An exposed β-sheet poses a mixed chemical problem: a binder must cover scattered nonpolar side chains while finding partners for the charges and backbone groups that it shields from water. The site considered here, on the Co2+/Mg2+ efflux protein ApaG from Candidatus Paracaedibacter symbiosus, consists mostly of strands, bordered by loops and a short helical segment.

Target sequence: MTLDPIYTQTTNFVKVTVFPIYLENQSSPEENHYLWAYHVHIENLGTETIQLRSRHWTITDAYGRRQEIRGGGVVGEHPTIKPGAAFEYTSGTPLSTPSGIMMGQYEMEKTH

Starting antibody Fv: VH: EVQLVESGGGLVKPGGSLRLSCAASGFTISDYNMHWVRQAPGKGLEWVSSIQGDSPVPYYADSVKGRFTISRDNSGNSLFLQMNSLRVEDTAVYYCARLSSSFYIGGDSSPGNNWGQGTLVTVSS VL: QSVLTQTPSASGTPGQRVTISCSGSRSIFGNKYLYWFQQFPGAAPQLLIYRVSERASGVPARFSGSKSDTSASLAISGLRSEDEAHYYCAAFIISSMIYVFGGGTKVTVL

Folding the sequences together gives this model.
């Protein structure tokens, strides 16, 4: 893991941590293709089992142009996360500028 | 039943091109990260390329960058590998595979892992 | 040359324990994206172990995996004739979004 900022937020006892990683060997700056991986850790700090239903990411480049990623689940999965457990995944996103902002949310559903 | 069927292999001269196809059934290809992995005759496995399910971002091994292009057709539920500027060392059986980079901590889950039977590409004068 | 180095062969008689290893840099073994695949002659590979030590569905308990800072190990206890195959370690490298395979280990049952 390279030295990248870590972004953490807890909402309704669900802790989401995102580790962005610049993919130098998969990027082509001369073609304005800057590829970033993001590793996500989702931890259930609550007392009820939850299931990830969907996600929504908004990516804003250095010129303020926005793109959105919406989907049911993550990487083809709807993980069920018991109290005290976590789920991890890694995915990537391109930018056409050297920097940008990635913001988003997950929809969770309680299960008994 | 999950099935992956590769096609498009054959004999080609160095510098030539081939396009491999992989027909997927039993699952929706755009839900998963899809991969090409190759195996030269009598040799081990070598990862070649992948494409993300959710956003079709491609990734390549250094040995094929600039020569190979991975793509998919969601409506046809198919994965492709366009191979240009082929070299003798590209000779291999090419497998289409469903592999997962995610996992569940502290619970019960198993990643999907499915391979086709491969298609042979021979690069020879 | 593979980024992951495996012992090229291992053998045992039925009932014995066989261990095969896969070594590489600390950067590869710093996470849990480590896998073992089994490949029988003429067949496609099949997932055996994921997340260092978790068995894939249907894999017998006699297969086990572990790791250290620079290596991974696959152990087969109670070796059977049907375990004769090639075994490959693999890693997913988060910092580059690529997979790497070891060179393979041929396990022979004597």

None of these binders has been made or assayed, and all structures and effects on binding are predictions. Numbering is sequential along each chain, and antibody residues are marked heavy or light. Each mutant is compared with the parent sequence, meaning the best design at that point.

In the starting model, heavy CDR3 pairs with a target strand through backbone hydrogen bonds, from heavy F103 to target E88 and from heavy I105 to target A86. Heavy D54 forms a salt bridge with target R55, while light Y33, F92 and M97 gather around target T90.

## Mutant 1

Heavy Y59Q + light Y33F + light S96A + light I98L is predicted to impair binding greatly. In the parent sequence, heavy Y59 lies against target Q26 and L35, and light Y33 hydrogen-bonds to target T90. Phenylalanine lacks the hydroxyl needed for that bond, which may contribute. The mutant cannot be placed reliably on the target, however, so its contacts are unknown. It is set aside.

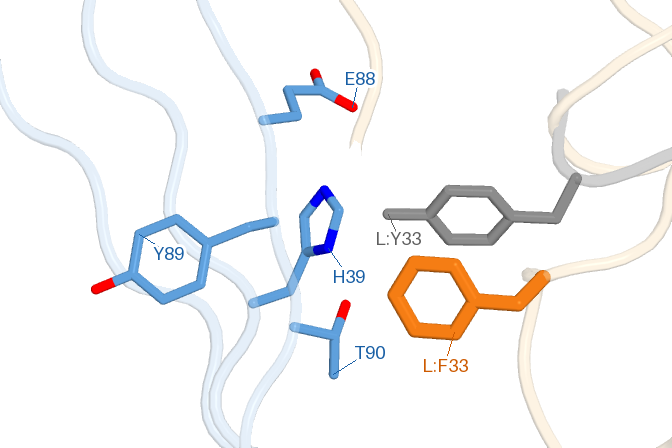
Light Y33F is shown with target H39, E88, Y89 and T90, with the old side chain gray, the new one orange and the target residues blue. Only one of the repeated predictions is pictured each time, with dashes for its possible hydrogen bonds; only those that persist from model to model count as bonds in the text.

## Mutant 2

Heavy D54E + Y59Q + S100G + Y104D is predicted to impair binding severely and is dropped. Heavy E54 keeps the salt bridge to target R55, but the pose shifts. Where the heavy Y104 ring rests on target P79 and F87, the aspartate instead lies by target Y89 and bonds to the T90 backbone. Heavy D31 also loses its backbone bond to target G76. A short, negative side chain plausibly suits the proline and phenyl rings poorly, especially with target E77 nearby.

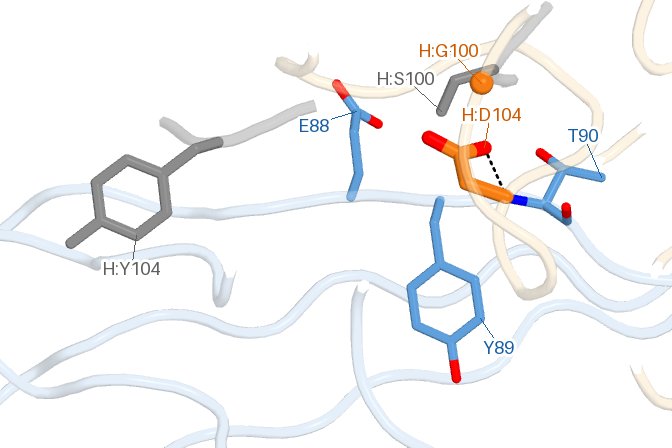
Heavy Y104D and S100G are shown with target E88, Y89 and T90, with the old binder laid onto the new pose.

## Mutant 3

For heavy D31V + D54Y + I105V, the prediction is greatly impaired binding, and the parent sequence stays. Tyrosine removes the charge that pairs heavy D54 with target R55, and valine shortens the heavy I105 side chain that meets target A86 and E88. Either could matter, but the mutant has no dependable pose from which to judge.

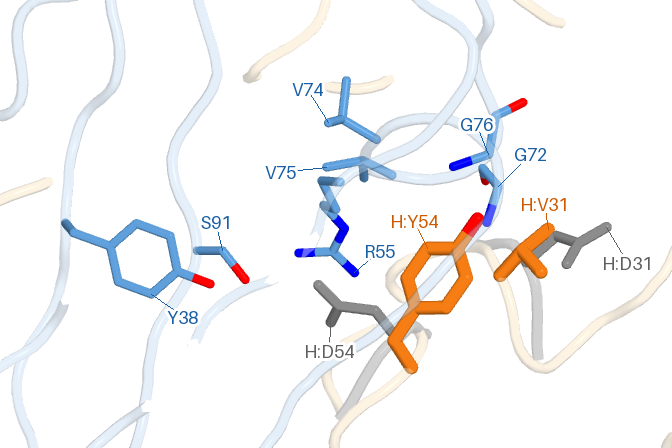
Heavy D54Y and D31V, laid onto the parent pose, are shown with target residues including Y38, R55, G76 and S91.

## Mutant 4

Heavy Y32F + Y59G + Y104R leaves predicted binding about the same and is not retained. Heavy R104 still covers target P79 and F87, as its long hydrocarbon stem allows, and adds a salt bridge to target E77. Heavy F32 settles against target V75 and G76, whereas heavy G59 gives up target L35. Hydrogen bonding to target S91 and G92 passes from heavy Q52 to heavy D54. These gains and losses may cancel.

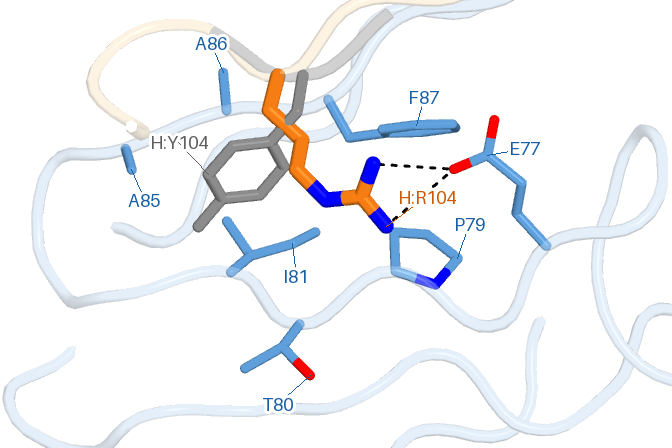
Heavy Y104R is shown among target residues including E77, P79 and F87.

## Mutant 5

With heavy Y104R + light I94M + light S95Y, predicted binding is essentially unchanged, so the parent sequence stands. Here heavy R104 only grazes target A86 and F87, suggesting that its salt bridge depends on context. Light M94 keeps the contact with target I21 and extends to H39 and T90, perhaps compensating. Light Y95 remains as peripheral as the serine it replaces.

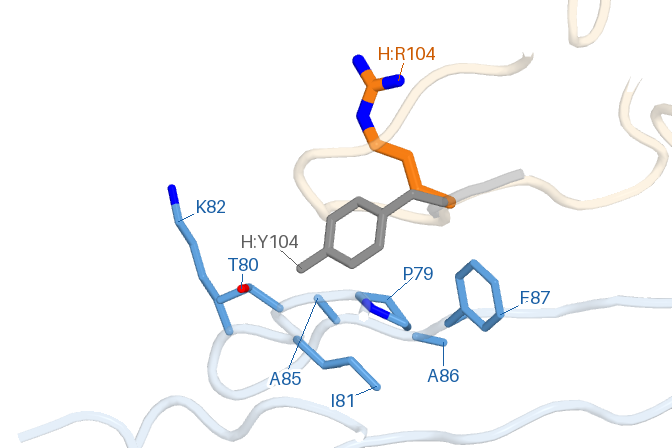
Heavy Y104R is shown with target residues including P79, A86 and F87.

## Mutant 6

Heavy F103L + light Y33D + light F92Y is predicted to impair binding and is discarded. Heavy L103 preserves both the backbone bond and the packing with target E88. Light D33, however, loses the tyrosine's contacts with target H39 and T90, and light Y92 no longer rests against T90. The light-chain mutations therefore seem the likelier cause, since they strip aromatic cover from the sheet.

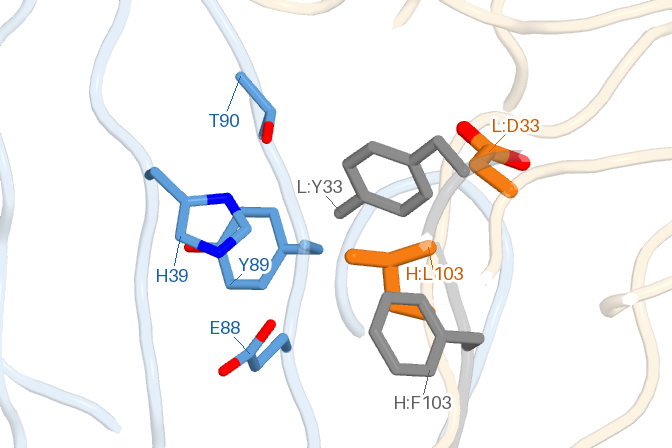
Heavy F103L and light Y33D are shown with target H39, E88, Y89 and T90.

## Mutant 7

Heavy V57I + G107Q + G112K is predicted to improve binding and becomes the parent sequence. With one more carbon, heavy I57 reaches beyond target L35 to G92 and T93. Heavy Q107 replaces a glycine that has no lasting contact, hydrogen-bonding to the backbone of target T80 and K82 and lying against K82 and A85. An amide, being both donor and acceptor, suits such exposed loop backbone. Heavy K112 does not engage the target, so the other mutations more readily explain the gain.

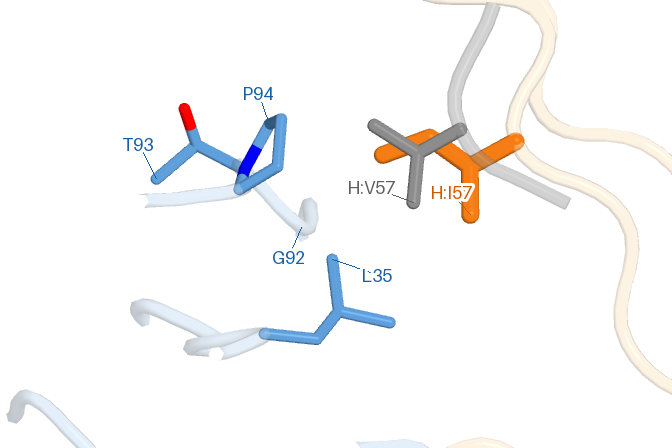
Heavy V57I is shown with target L35, G92, T93 and P94.

## Mutant 8

Adding heavy S101T + heavy F103Q + light M97F improves predicted binding, and all three are carried forward. Heavy Q103 retains the backbone pairing with target E88 and adds a side-chain hydrogen bond to it, plausibly a better match for a carboxylate than a phenyl ring offers. Light F97 covers the same target residues as methionine (L23, A37, T90 and S91), and heavy T101, like serine, makes only glancing contact. Their separate contributions are unresolved.

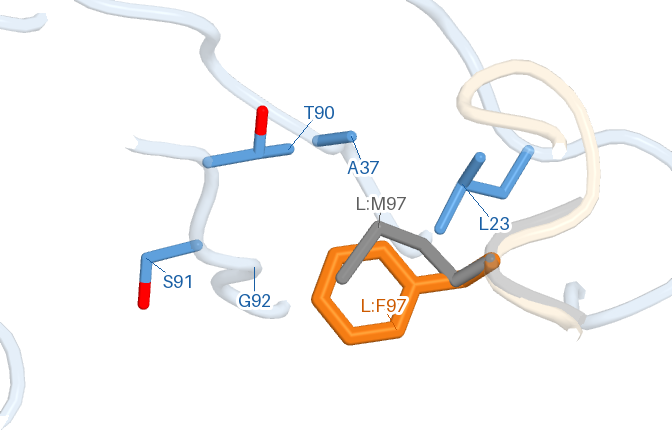
Light M97F is shown with target L23, A37, T90, S91 and G92.

## Mutant 9

Heavy D108N + light N31T + light S96Q has little predicted effect on binding and is not adopted. The first two positions have no persistent target contact before or after mutation. Light Q96 keeps the backbone hydrogen bond to target Q26 and adds bonding and packing with target N25. Such polar contacts at the rim may do little more than replace those with water.

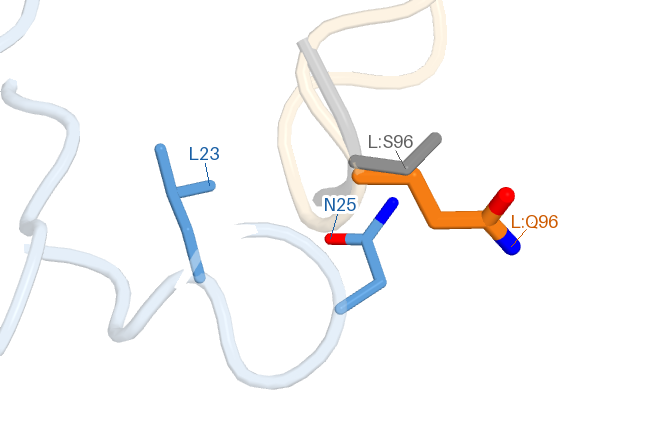
Light S96Q is shown with target L23 and N25.

## Mutant 10

Predicted binding holds level with heavy D31K + Q52G + Y59Q, and the parent sequence is kept. Heavy K31 maintains the backbone bond to target G76. Heavy G52 loses the glutamine's bonds to target S91 and G92, while heavy Q59 trades contact with target L35 for a hydrogen bond to Q26. Heavy S100 gains a bond to target E77. Heavy Q52 thus appears replaceable, and Y59Q is tolerated in this setting.

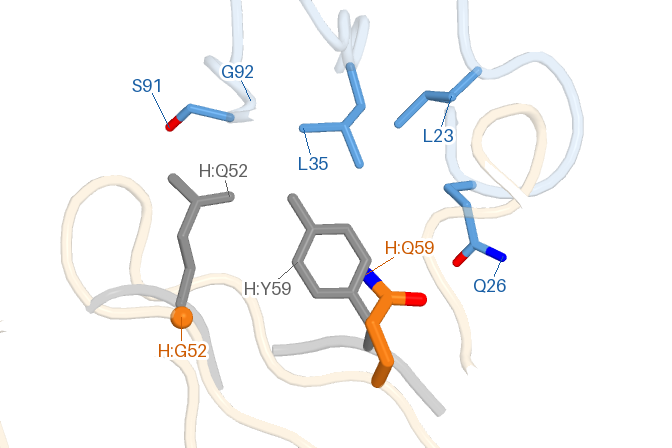
Heavy Y59Q and Q52G are shown with target L23, Q26, L35, S91 and G92.

## Mutant 11

Heavy D31V + light Y33F + light F92P is predicted to impair binding and goes no further. Without its hydroxyl, light F33 loses the hydrogen bonds to target H39 and T90 and merely brushes E88. Light P92 gives up the ring contact with target T90, and heavy V31 touches target G76 without the backbone bond. As in mutant 6, loosening around target T90 is a plausible cause.

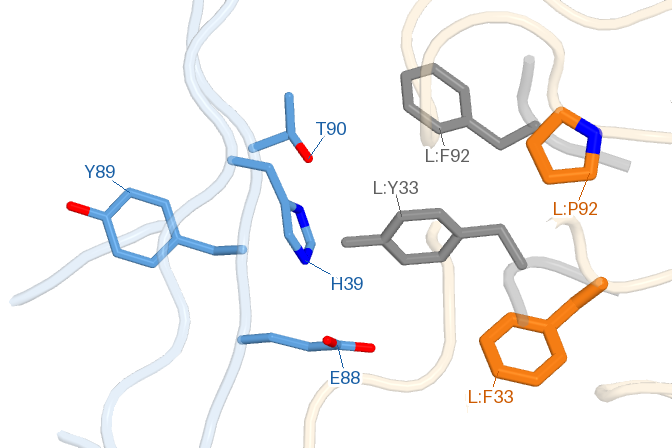
Light Y33F and F92P are shown with target H39, E88, Y89 and T90.

## Mutant 12

The combination heavy I105H + light F92H + light I98L impairs predicted binding and is rejected. Heavy H105 keeps the backbone bond to target A86 but no longer packs there. It hydrogen-bonds to target E88, as light Y33 now does, while heavy Q103 loses its side-chain bond to that residue, suggesting competition for the carboxylate. Target T90 loses both its contact with light residue 92 and its bond to light Y33. Light L98 stays marginal.

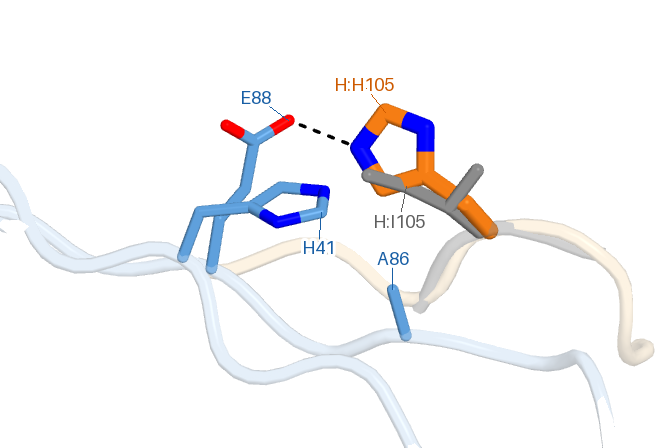
Heavy I105H is shown with target H41, A86 and E88.

## Mutant 13

Heavy S102I + heavy Y104H + light F92Q is predicted to impair binding sharply, leaving the parent sequence in place. Heavy I102 spreads beyond target F87 to V74, V75 and E77. The smaller heavy H104 keeps target P79 but loses F87 and the bond to the T80 backbone, and light Q92 leaves target T90. Heavy Q103 again loses its side-chain bond to target E88. The added packing apparently cannot offset these losses, or may itself displace the loop.

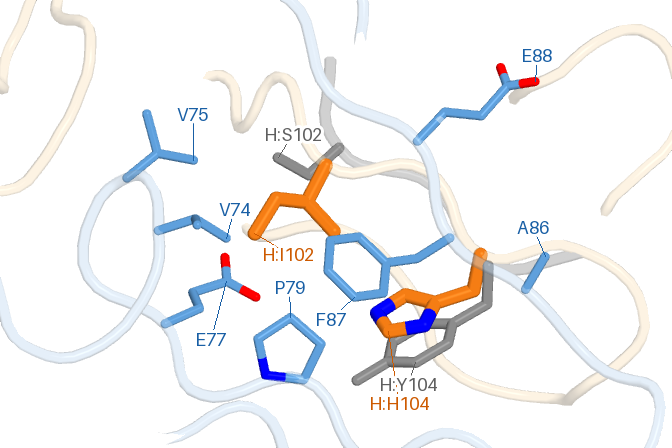
Heavy S102I and Y104H are shown with target residues including V74, V75, E77, P79 and F87.

## Mutant 14

Heavy D31G + heavy I57P + heavy S100T + light F97S is neutral for predicted binding and is not kept. Light S97 retains only target L23 from the patch covered by phenylalanine. In possible compensation, heavy P57 meets target P94 as well as L35, and heavy T101 gains a backbone bond with target T90. Heavy G31 still pairs with target G76, and heavy T100 remains at the fringe.

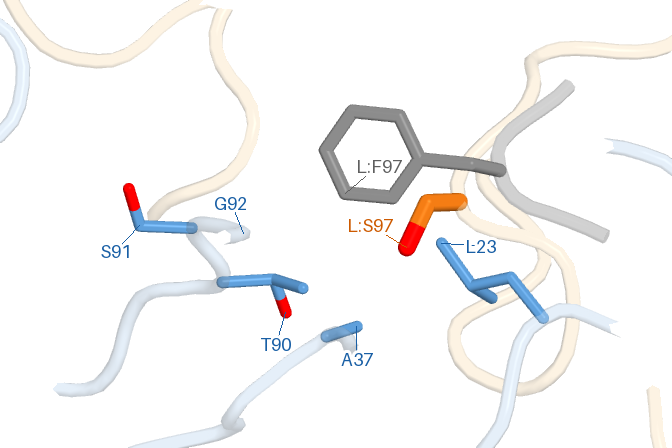
Light F97S is shown with target L23, A37, T90, S91 and G92.

## Mutant 15

Heavy S109V + heavy S110E + heavy N113I + light K32G is predicted to improve binding and is adopted. None of these positions holds a stable target contact before or after mutation, so direct contacts do not explain the result. Elsewhere, heavy T101 pairs with the target T90 backbone, and heavy D62 and K65 gain hydrogen bonds to target N25. Losses include the bond from light Y33 to target T90 and a salt bridge from light R51 to target E88. An indirect effect on loop shape is possible.

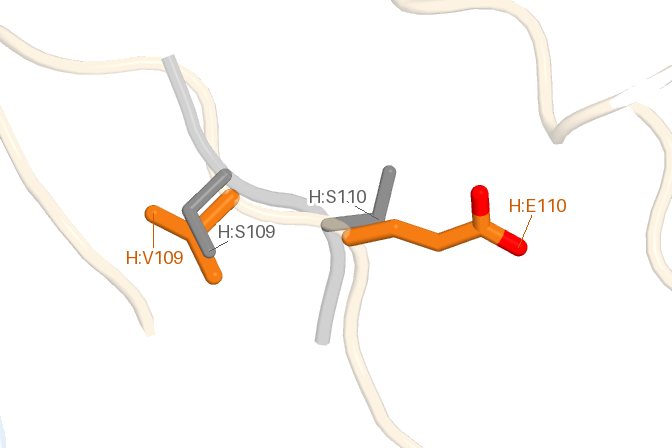
Heavy S109V and S110E are shown, with no target residue close enough to be drawn.

## Final design and site preferences

The best design is mutant 15, which also carries the mutations of mutants 7 and 8 and is predicted to bind far better than the starting Fv.

Final sequence: VH: EVQLVESGGGLVKPGGSLRLSCAASGFTISDYNMHWVRQAPGKGLEWVSSIQGDSPIPYYADSVKGRFTISRDNSGNSLFLQMNSLRVEDTAVYYCARLSTSQYIGQDVEPKINWGQGTLVTVSS VL: QSVLTQTPSASGTPGQRVTISCSGSRSIFGNGYLYWFQQFPGAAPQLLIYRVSERASGVPARFSGSKSDTSASLAISGLRSEDEAHYYCAAFIISSFIYVFGGGTKVTVL

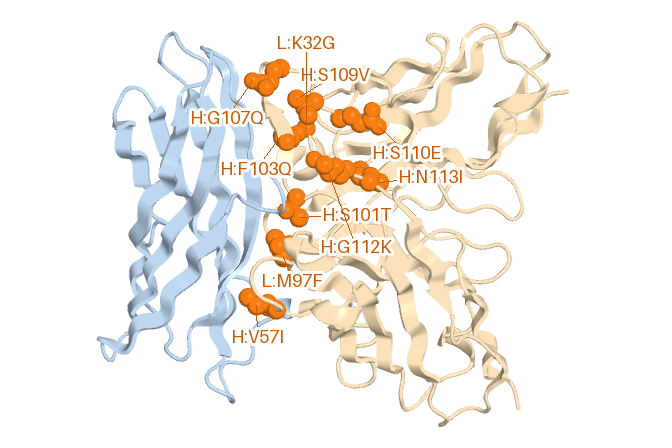
The final complex is shown with the target pale blue, the binder pale orange and the side chains that differ from the start as orange spheres.

The final interface is modelled with confidence, but every mutant combines several mutations, so preferences at single positions are inferences. The predictions favor a heavy CDR3 that runs along the target strand, with heavy residues 101, 103 and 105 pairing backbone to backbone with target T90, E88 and A86. They favor glutamine at heavy 103 for target E88 and at heavy 107 for the backbone of target T80 and K82. Isoleucine suits heavy 105, and heavy 104 calls for a side chain large enough to cover target P79 and F87: tyrosine, with arginine tolerated.

Around this loop, the predictions favor aspartate at heavy 54 facing target R55, a nonpolar residue at heavy 57 against target L35, and light Y33 and F92 over target H39 and T90. Heavy 52, heavy 59 and light 97 appear more permissive. The substitutions to avoid are those seen only in mutants with impaired predicted binding, notably glutamate or tyrosine at heavy 54, aspartate or histidine at heavy 104, valine or histidine at heavy 105, and every replacement tried for light Y33 or F92.